The binder covered a helical surface of the exodeoxyribonuclease 7 small subunit from Bacillota, where acidic and basic side chains lay alongside a patch of small and nonpolar ones. None of these binders was made or assayed, and all structures and effects on binding were computed.

Target sequence: MADRVRRKNMEQSVRFEEAMQKLSEIVNQLEAAEGSLDEMIRLYEEGMTLVKSCERQLDAYEATITRLNEAAEGKSDAE

Starting antibody Fv: VH: QVQLVQSGAEVRKPGASVKVSCKASGDDSDYYYDSWVRQAPGQGLEWMGSIDPELGRTAYAQKFQGRVTITADESTSTAYMELSSLRSEDTAIYYCARLDLLYDSFDSWGKGTLVTVSS VL: DIQMTQSPSTLSASIGDRVTITCRASEGISNNLAWYQQKPGKAPKLLIYKASSLQSGAPSRFSGSGSGTDFTLTISSLQPDDFATYYCQQMISLPATFGGGTKLEIK

In silico complex, binder last:
């Protein structure tokens, strides 16, 4: 159980880094403006999808940090 | 690992429409579009279109523009592809596939739905 | 549309052989190139993404190389399970396009 959760968390962290890298590539392509209008619209829409997915992953990380802080506070209170 | 479960085989007459479903179960990963790829008997693979299941934005291959409608129901994790004005040339296996937006590759595939168009 | 040309269309080989399949794009696609394996009656299965990255669960005897317009898929030592049809694919631009396929047959 713990090994599966740890592996999943590491995989999600790699995917988040890959998404940020893909977003940088999309931004660079949009700034270069070298494609058709249809291609620019596709890149923009894909970028927005990635932003929303990254935001969800950041929210999940924030929730995890909150739970870890609460567990640490519970231990301190017991002392 | 997502599993894609497609609806069963269909037989249609020319001029009719068909709607195929694709239900996702298992690991619900981010960074994907629901996509449809077809394969006529003895032929290669042909991308038909994709949908962002959250935002509802679609992209279609020009060949199918005006005849294909791809939709998604996020609440049931199900995507649909409807192809209208069917012709005998539309006889094919229709696959749903998950497009990984980070690598631009189809990393999960349904088993396919045979659609036969005959008079 | 970006055309993907595979060669050869059919390849006969023996178990243990080193096999090379090529894919050429009609214009530059950087490393936006995937390889799929398809057995008769089955859906395609992703083997390689980003030209050279091995998909989780794919056998290590498969490798990919290339960038720009010329790409190769290599099987270092052919196994019985490897007789199938192989497709390359790009989606750097719409529409996504696949190569015509390479059927790998037992000699």
């Amino acid at each position: 159980m713990a090994d599966r959760v740890r592996r999943k968390n590491m995989e999600q962290s790699v995917r988040f880094e890959e998404a940020m890298q893909k977003l940088s590539e999309i931004v660079n392509q949009l700034e270069a403006a070298e494609g058709s209008l249809d291609e620019m619209i596709r890149l923009y829409e894909e970028g927005m999808t990635l932003v929303k997915s990254c935001e969800r992953q950041l929210d999940a990380y924030e929730a995890t940090i909150t739970r870890l802080n609460e567990a640490a506070e519970g231990k301190s209170d017991a002392e | 690992q997502v599993q894609l479960v497609q609806s069963g085989a269909e037989v249609r007459k020319p001029g009719a429409s068909v709607k195929v479903s694709c239900k996702a179960s298992g690991d619900d990963s981010d960074y994907y579009y629901d996509s449809w790829v077809r394969q006529a008997p003895g032929q290669g693979l042909e991308w038909m279109g994709s949908i962002d299941p959250e935002l509802g934005r679609t992209a279609y291959a020009q060949k199918f523009q005006g005849r294909v409608t791809i939709t998604a129901d996020e609440s049931t994790s199900t995507a649909y592809m409807e192809l209208s004005s069917l012709r005998s040339e539309d006889t094919a296996i229709y696959y749903c596939a998950r497009l990984d937006l980070l690598y631009d590759s189809f990393d999960s595939w349904g088993k396919g739905t045979l659609v036969t168009v005959s008079s | 549309d970006i055309q993907m040309t595979q060669s050869p269309s059919t390849l006969s080989a023996s178990i243990g052989d080193r096999v090379t399949i090529t894919c050429r794009a009609s214009e530059g696609i950087s490393n936006n190139l995937a390889w799929y394996q398809q057995k008769p009656g089955k859906a395609p299965k992703l083997l390689i993404y980003k030209a050279s990255s091995l998909q989780s669960g794919a056998p290590s005897r498969f490798s990919g190389s290339g960038s720009g317009t010329d790409f190769t898929l290599t099987i270092s030592s052919l196994q019985p399970d490897d007789f199938a049809t192989y497709y390359c694919q790009q989606m750097i631009s719409l529409p996504a396009t696949f190569g015509g396929g390479t059927k790998l047959e037992i000699k």

Numbering is sequential along each chain. Binder residues are marked VH or VL, and unmarked residues belong to the target. Each mutant was built on the template, the best design up to that point.

VH R57->F replaced an arginine that lay against target E45. Under this mutation, predicted binding was worse. The phenylalanine could not be placed reliably, but in this template it presumably did not compensate for removing a positive charge beside a glutamate.

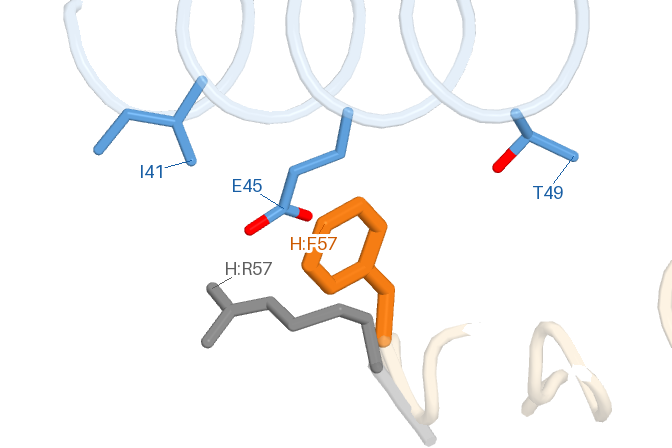
VH R57->F overlaid on the template pose, with the old side chain in gray, the new one in orange, and target I41, E45 and T49 in blue. Here and below, any dashes link polar atoms that lie close in one sampled model; the text goes by what most predictions agree on, which may be fewer bonds.

VH D30->R/VH E54->T/VH L101->F/VL I92->Y changed two acids paired with R56, a leucine touching T49 and L50 whose backbone bonded to K22, and an isoleucine whose backbone bonded to R42. For this binder, the set greatly hindered predicted binding. No dependable pose emerged. Positive charge near R56 may have been repulsive, although no mutation was isolated.

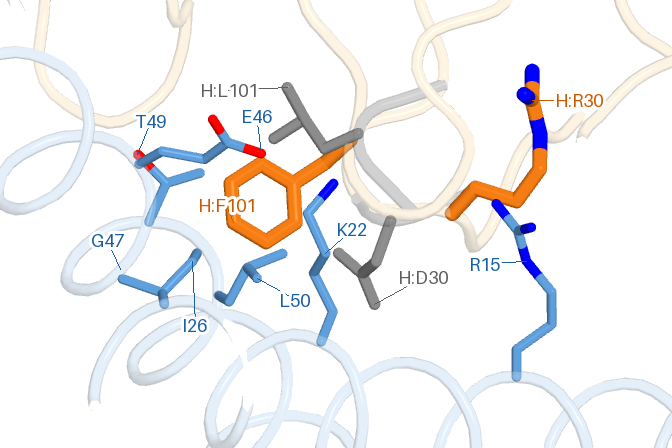
VH L101->F/VH D30->R overlaid on the template pose, with target K22, T49 and L50.

VH D28->S/VH S29->D/VH Y33->A/VL S93->G altered two residues without steady contacts, a tyrosine that packed against and hydrogen-bonded to T49, and a serine grazing E39 and R42. Modelled with the target, this mutant seemed a much weaker binder. Its placement was uncertain, and losing the aromatic ring at T49 was one plausible cause.

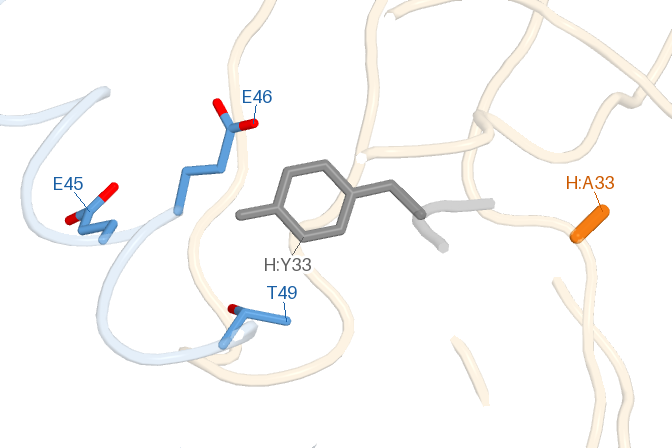
VH Y33->A overlaid on the template pose, with target E45, E46 and T49.

VH D100->Q/VH Y103->A/VH D104->W/VL K50->Y replaced the salt-bridge partners of R15, K22 and E18, along with a tyrosine resting on E18. Under these mutations, computed binding was far worse. The new contacts were unresolved, but giving up so much charge pairing probably outweighed any relief of the repulsion between VH D104 and target E46.

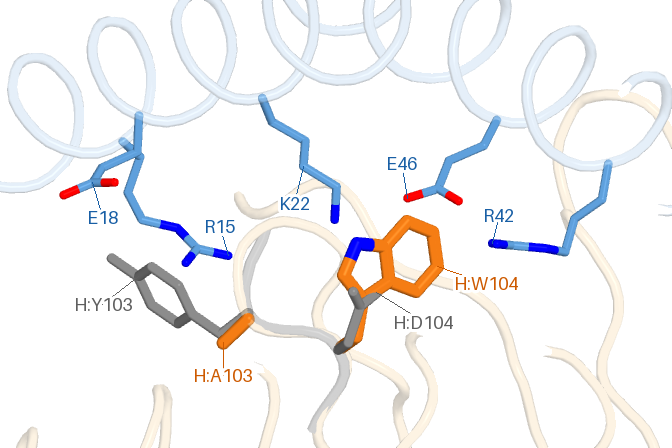
VH D104->W/VH Y103->A overlaid on the template pose, with target E18, K22 and E46.

VL S93->L enlarged the serine that only brushed E39 and R42. For this binder, leucine strongly hindered predicted binding. The complex had no well-defined pose, and the serine's marginal contacts did not explain so large an effect.

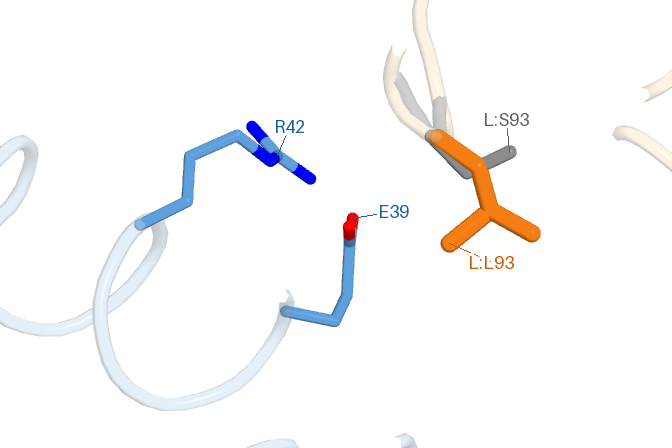
VL S93->L overlaid on the template pose, with target E39 and R42.

VH E54->A removed a glutamate that formed a salt bridge with R56. In the modelled complex, the mutant appeared to bind much more weakly. No reliable contacts could be assigned, and the result suggested that this template depended on the charge pair.

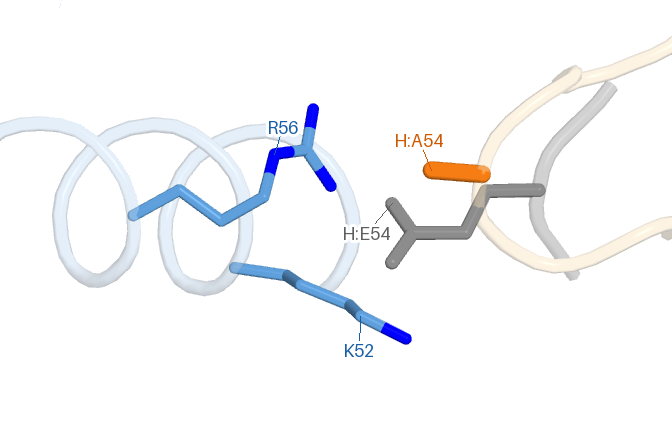
VH E54->A with target K52 and R56.

VH L55->P exchanged a CDR-H2 leucine that leaned on K52. Under this mutation, binding was predicted to be worse. Proline scarcely reached K52, so reduced packing was a likely cause, perhaps compounded by its constraint on the loop backbone.

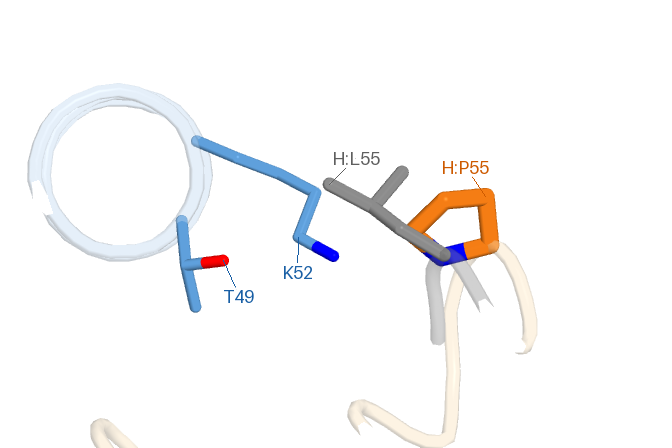
VH L55->P with target T49 and K52.

VH D30->N/VH Y31->L/VH Y33->E/VH D52->F changed an acid paired with R56, a tyrosine spanning R15, A19, S53, C54 and Q57, and two hydrogen-bond partners of T49. For this binder, the combination severely hindered computed binding. The pose was unsettled, possibly because aromatic packing and polar anchoring were disturbed together.

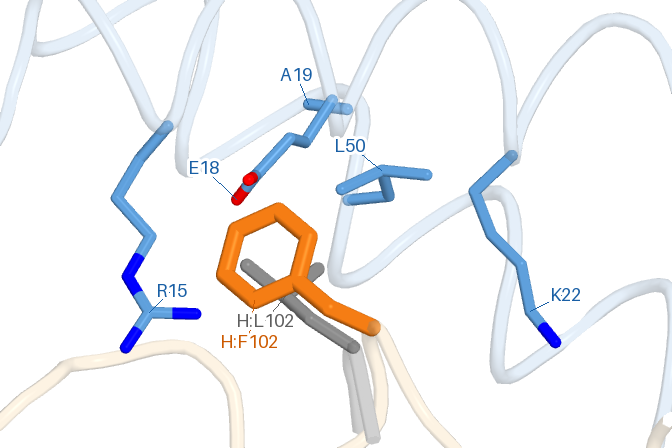
VH L102->F with target R15, E18 and A19.



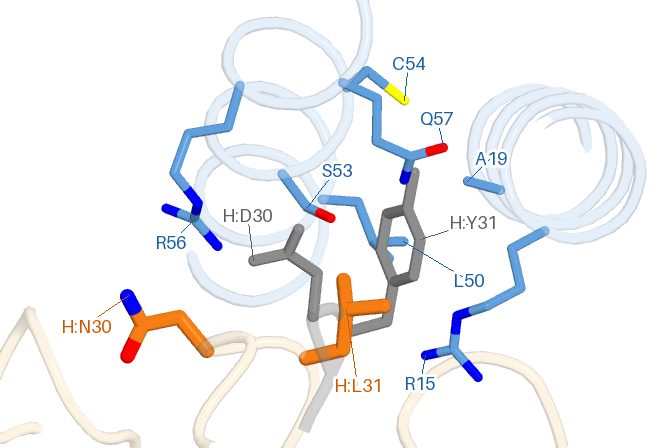
VH Y31->L/VH D30->N with target A19, S53, R56 and Q57.

In the run, the single mutation VH L102->F came just before that combination, replacing a CDR-H3 leucine nestled against R15, E18 and A19. Modelled with the target, this mutant seemed a far weaker binder. Its contacts could not be established, but a rigid ring may have fitted poorly where a branched aliphatic chain had sat.

VH L102->K put a charge in place of the same leucine beside R15, E18 and A19. Under this mutation, predicted binding was far worse. No trustworthy pose was found. Together with the phenylalanine result, this suggested a preference for a moderately sized nonpolar side chain.

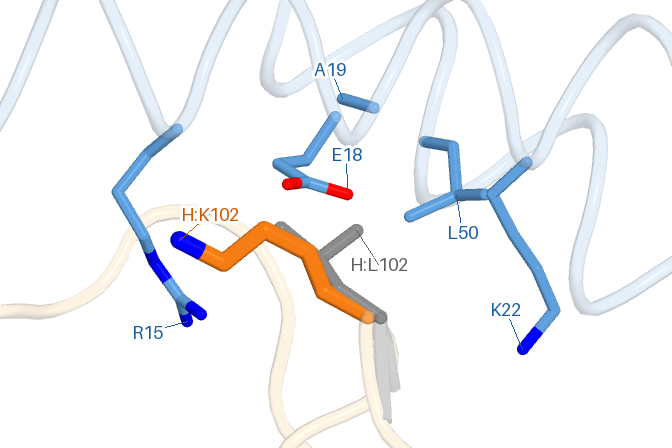
VH L102->K overlaid on the template pose, with target R15, E18 and A19.

VH L55->F/VH R57->N/VH D104->F/VL L94->R altered residues contacting K52, E45, K22 and R42, respectively. For this binder, the set greatly hindered predicted binding. The geometry remained uncertain. Phenylalanine could offer K22 no hydrogen bond, and the new arginine may have repelled R42, but these effects were not separable.

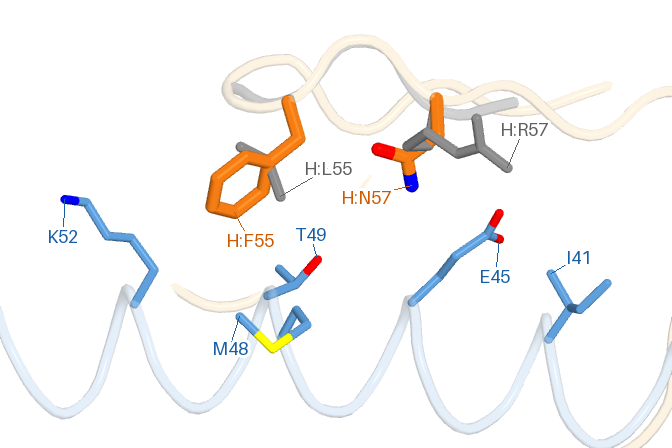
VH L55->F/VH R57->N with target E45, M48 and K52.

VH R57->I/VH L101->I/VL S53->T/VL I92->T changed the arginine on E45, the leucine on T49 and L50, a serine without lasting contacts, and the isoleucine backbone-bonded to R42. The modelled mutant appeared to be a much weaker binder, leaving the starting design as the template. It adopted no clear pose, so contacts could not identify the cause.

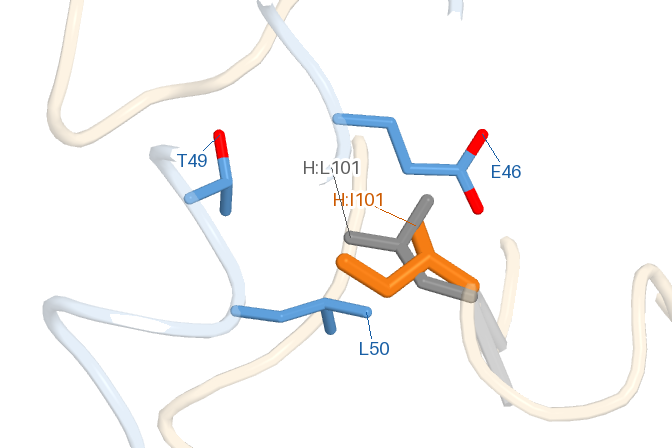
VH L101->I overlaid on the template pose, with target E46, T49 and L50.

VH Y33->W/VH E54->A/VH D104->Y/VL P95->L replaced the tyrosine on T49, a glutamate paired with R56, an aspartate paired with K22 but close to E46, and a proline without steady contacts. Under these mutations, predicted binding was better, and all four were carried forward. VH W33 kept the interactions with T49, VH Y104 packed against and hydrogen-bonded to both K22 and E46, and VL L95 reached R42. VH A54 only skimmed K52 and R56, while framework VH E74 formed a salt bridge with R56. Elsewhere, VH L55 shifted from K52 to M48, VH Y31 gained a backbone hydrogen bond to S53, and VH L101 lost its bond to K22.

A neutral, polar tyrosine plausibly suited the opposite charges of K22 and E46, and the new partner for R56 may have offset VH E54->A, which had been costly alone. No single mutation could be credited.

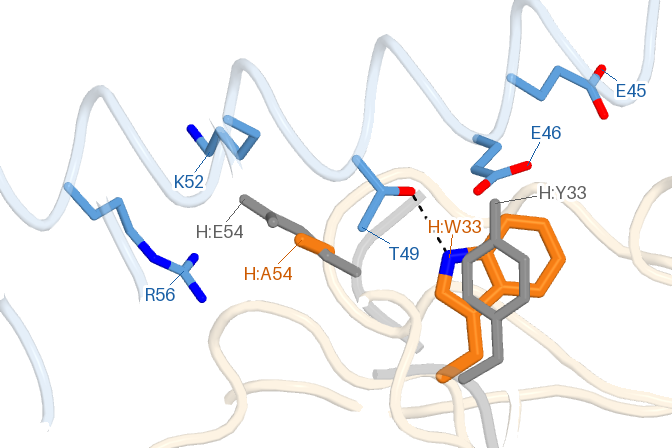
VH Y33->W/VH E54->A with target T49, K52 and R56.

VH D28->E/VH L101->P/VL L94->H/VL L95->G changed an aspartate without stable contacts and leucines resting on T49, on R42 and E46, and on R42, respectively. For this binder, the set strongly hindered computed binding and was not kept. No reliable pose resulted. Lost nonpolar packing and altered loop shapes were both possible causes.

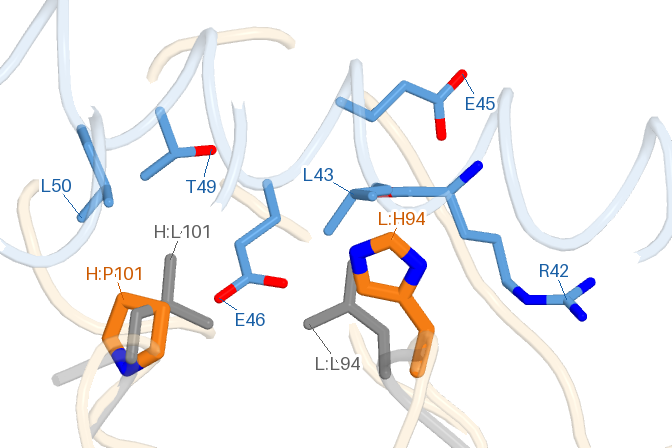
VL L94->H/VH L101->P overlaid on the template pose, with target R42, E46 and T49.

VH R57->F was made again, now removing an arginine that both packed against E45 and formed a salt bridge with it. Modelled with the target, this mutant seemed a stronger binder and became the template. The ring lay against E45 and M48, and VL S93 gained a hydrogen bond to R42, while VH W33 lost its packing against T49 and VL L94 its packing against R42. Because the same mutation had been unfavorable earlier, the intervening changes had probably brought nonpolar M48 within useful reach.

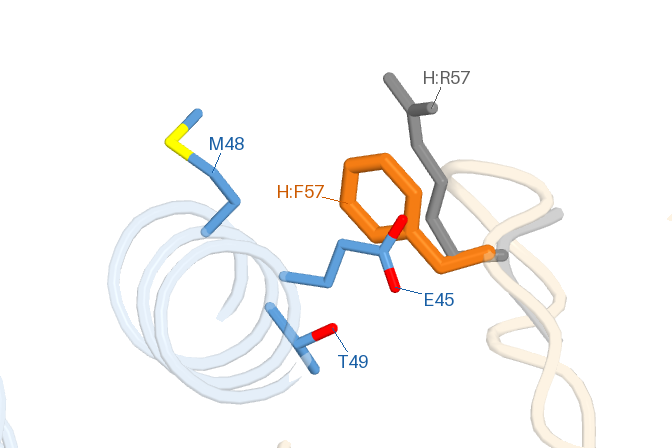
VH R57->F with target E45, M48 and T49.

The best design overall carried VH Y33->W/VH E54->A/VH R57->F/VH D104->Y/VL P95->L. It was predicted to bind far better than the starting design, with moderate confidence in its interface.

Final sequence: VH: QVQLVQSGAEVRKPGASVKVSCKASGDDSDYYWDSWVRQAPGQGLEWMGSIDPALGFTAYAQKFQGRVTITADESTSTAYMELSSLRSEDTAIYYCARLDLLYYSFDSWGKGTLVTVSS VL: DIQMTQSPSTLSASIGDRVTITCRASEGISNNLAWYQQKPGKAPKLLIYKASSLQSGAPSRFSGSGSGTDFTLTISSLQPDDFATYYCQQMISLLATFGGGTKLEIK

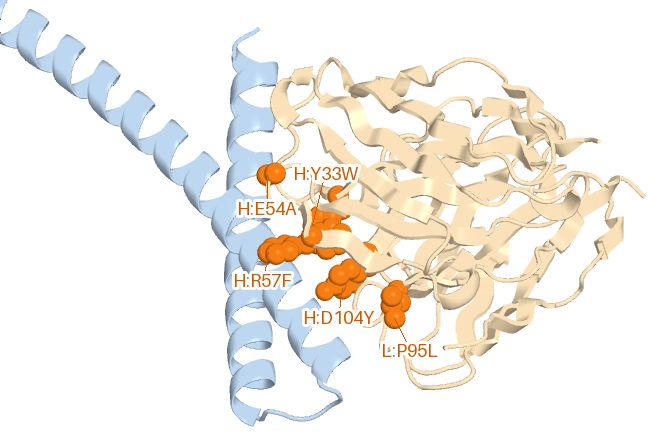
The final complex, with the target in pale blue, the binder in pale orange, and side chains differing from the start as orange spheres.

The predictions favored aromatic and aliphatic packing supported by acids facing the target's arginines. VH Y31 and VH L102 covered the patch around A19, and VH W33, VH D52 and VH L101 met T49. VH D100 paired with R15, while VH D30 and VH E74 paired with R56. The preferred combination also placed a hydrogen-bonding aromatic at VH 104 between K22 and E46, leucine at VL 95 against R42, and nonpolar side chains at VH 55 and VH 57 against M48, although phenylalanine at VH 57 helped only in the remodelled interface. The predictions disfavored phenylalanine or lysine at VH 102, leucine at VL 93, proline at VH 55, and removing an acidic partner of R56 without a replacement.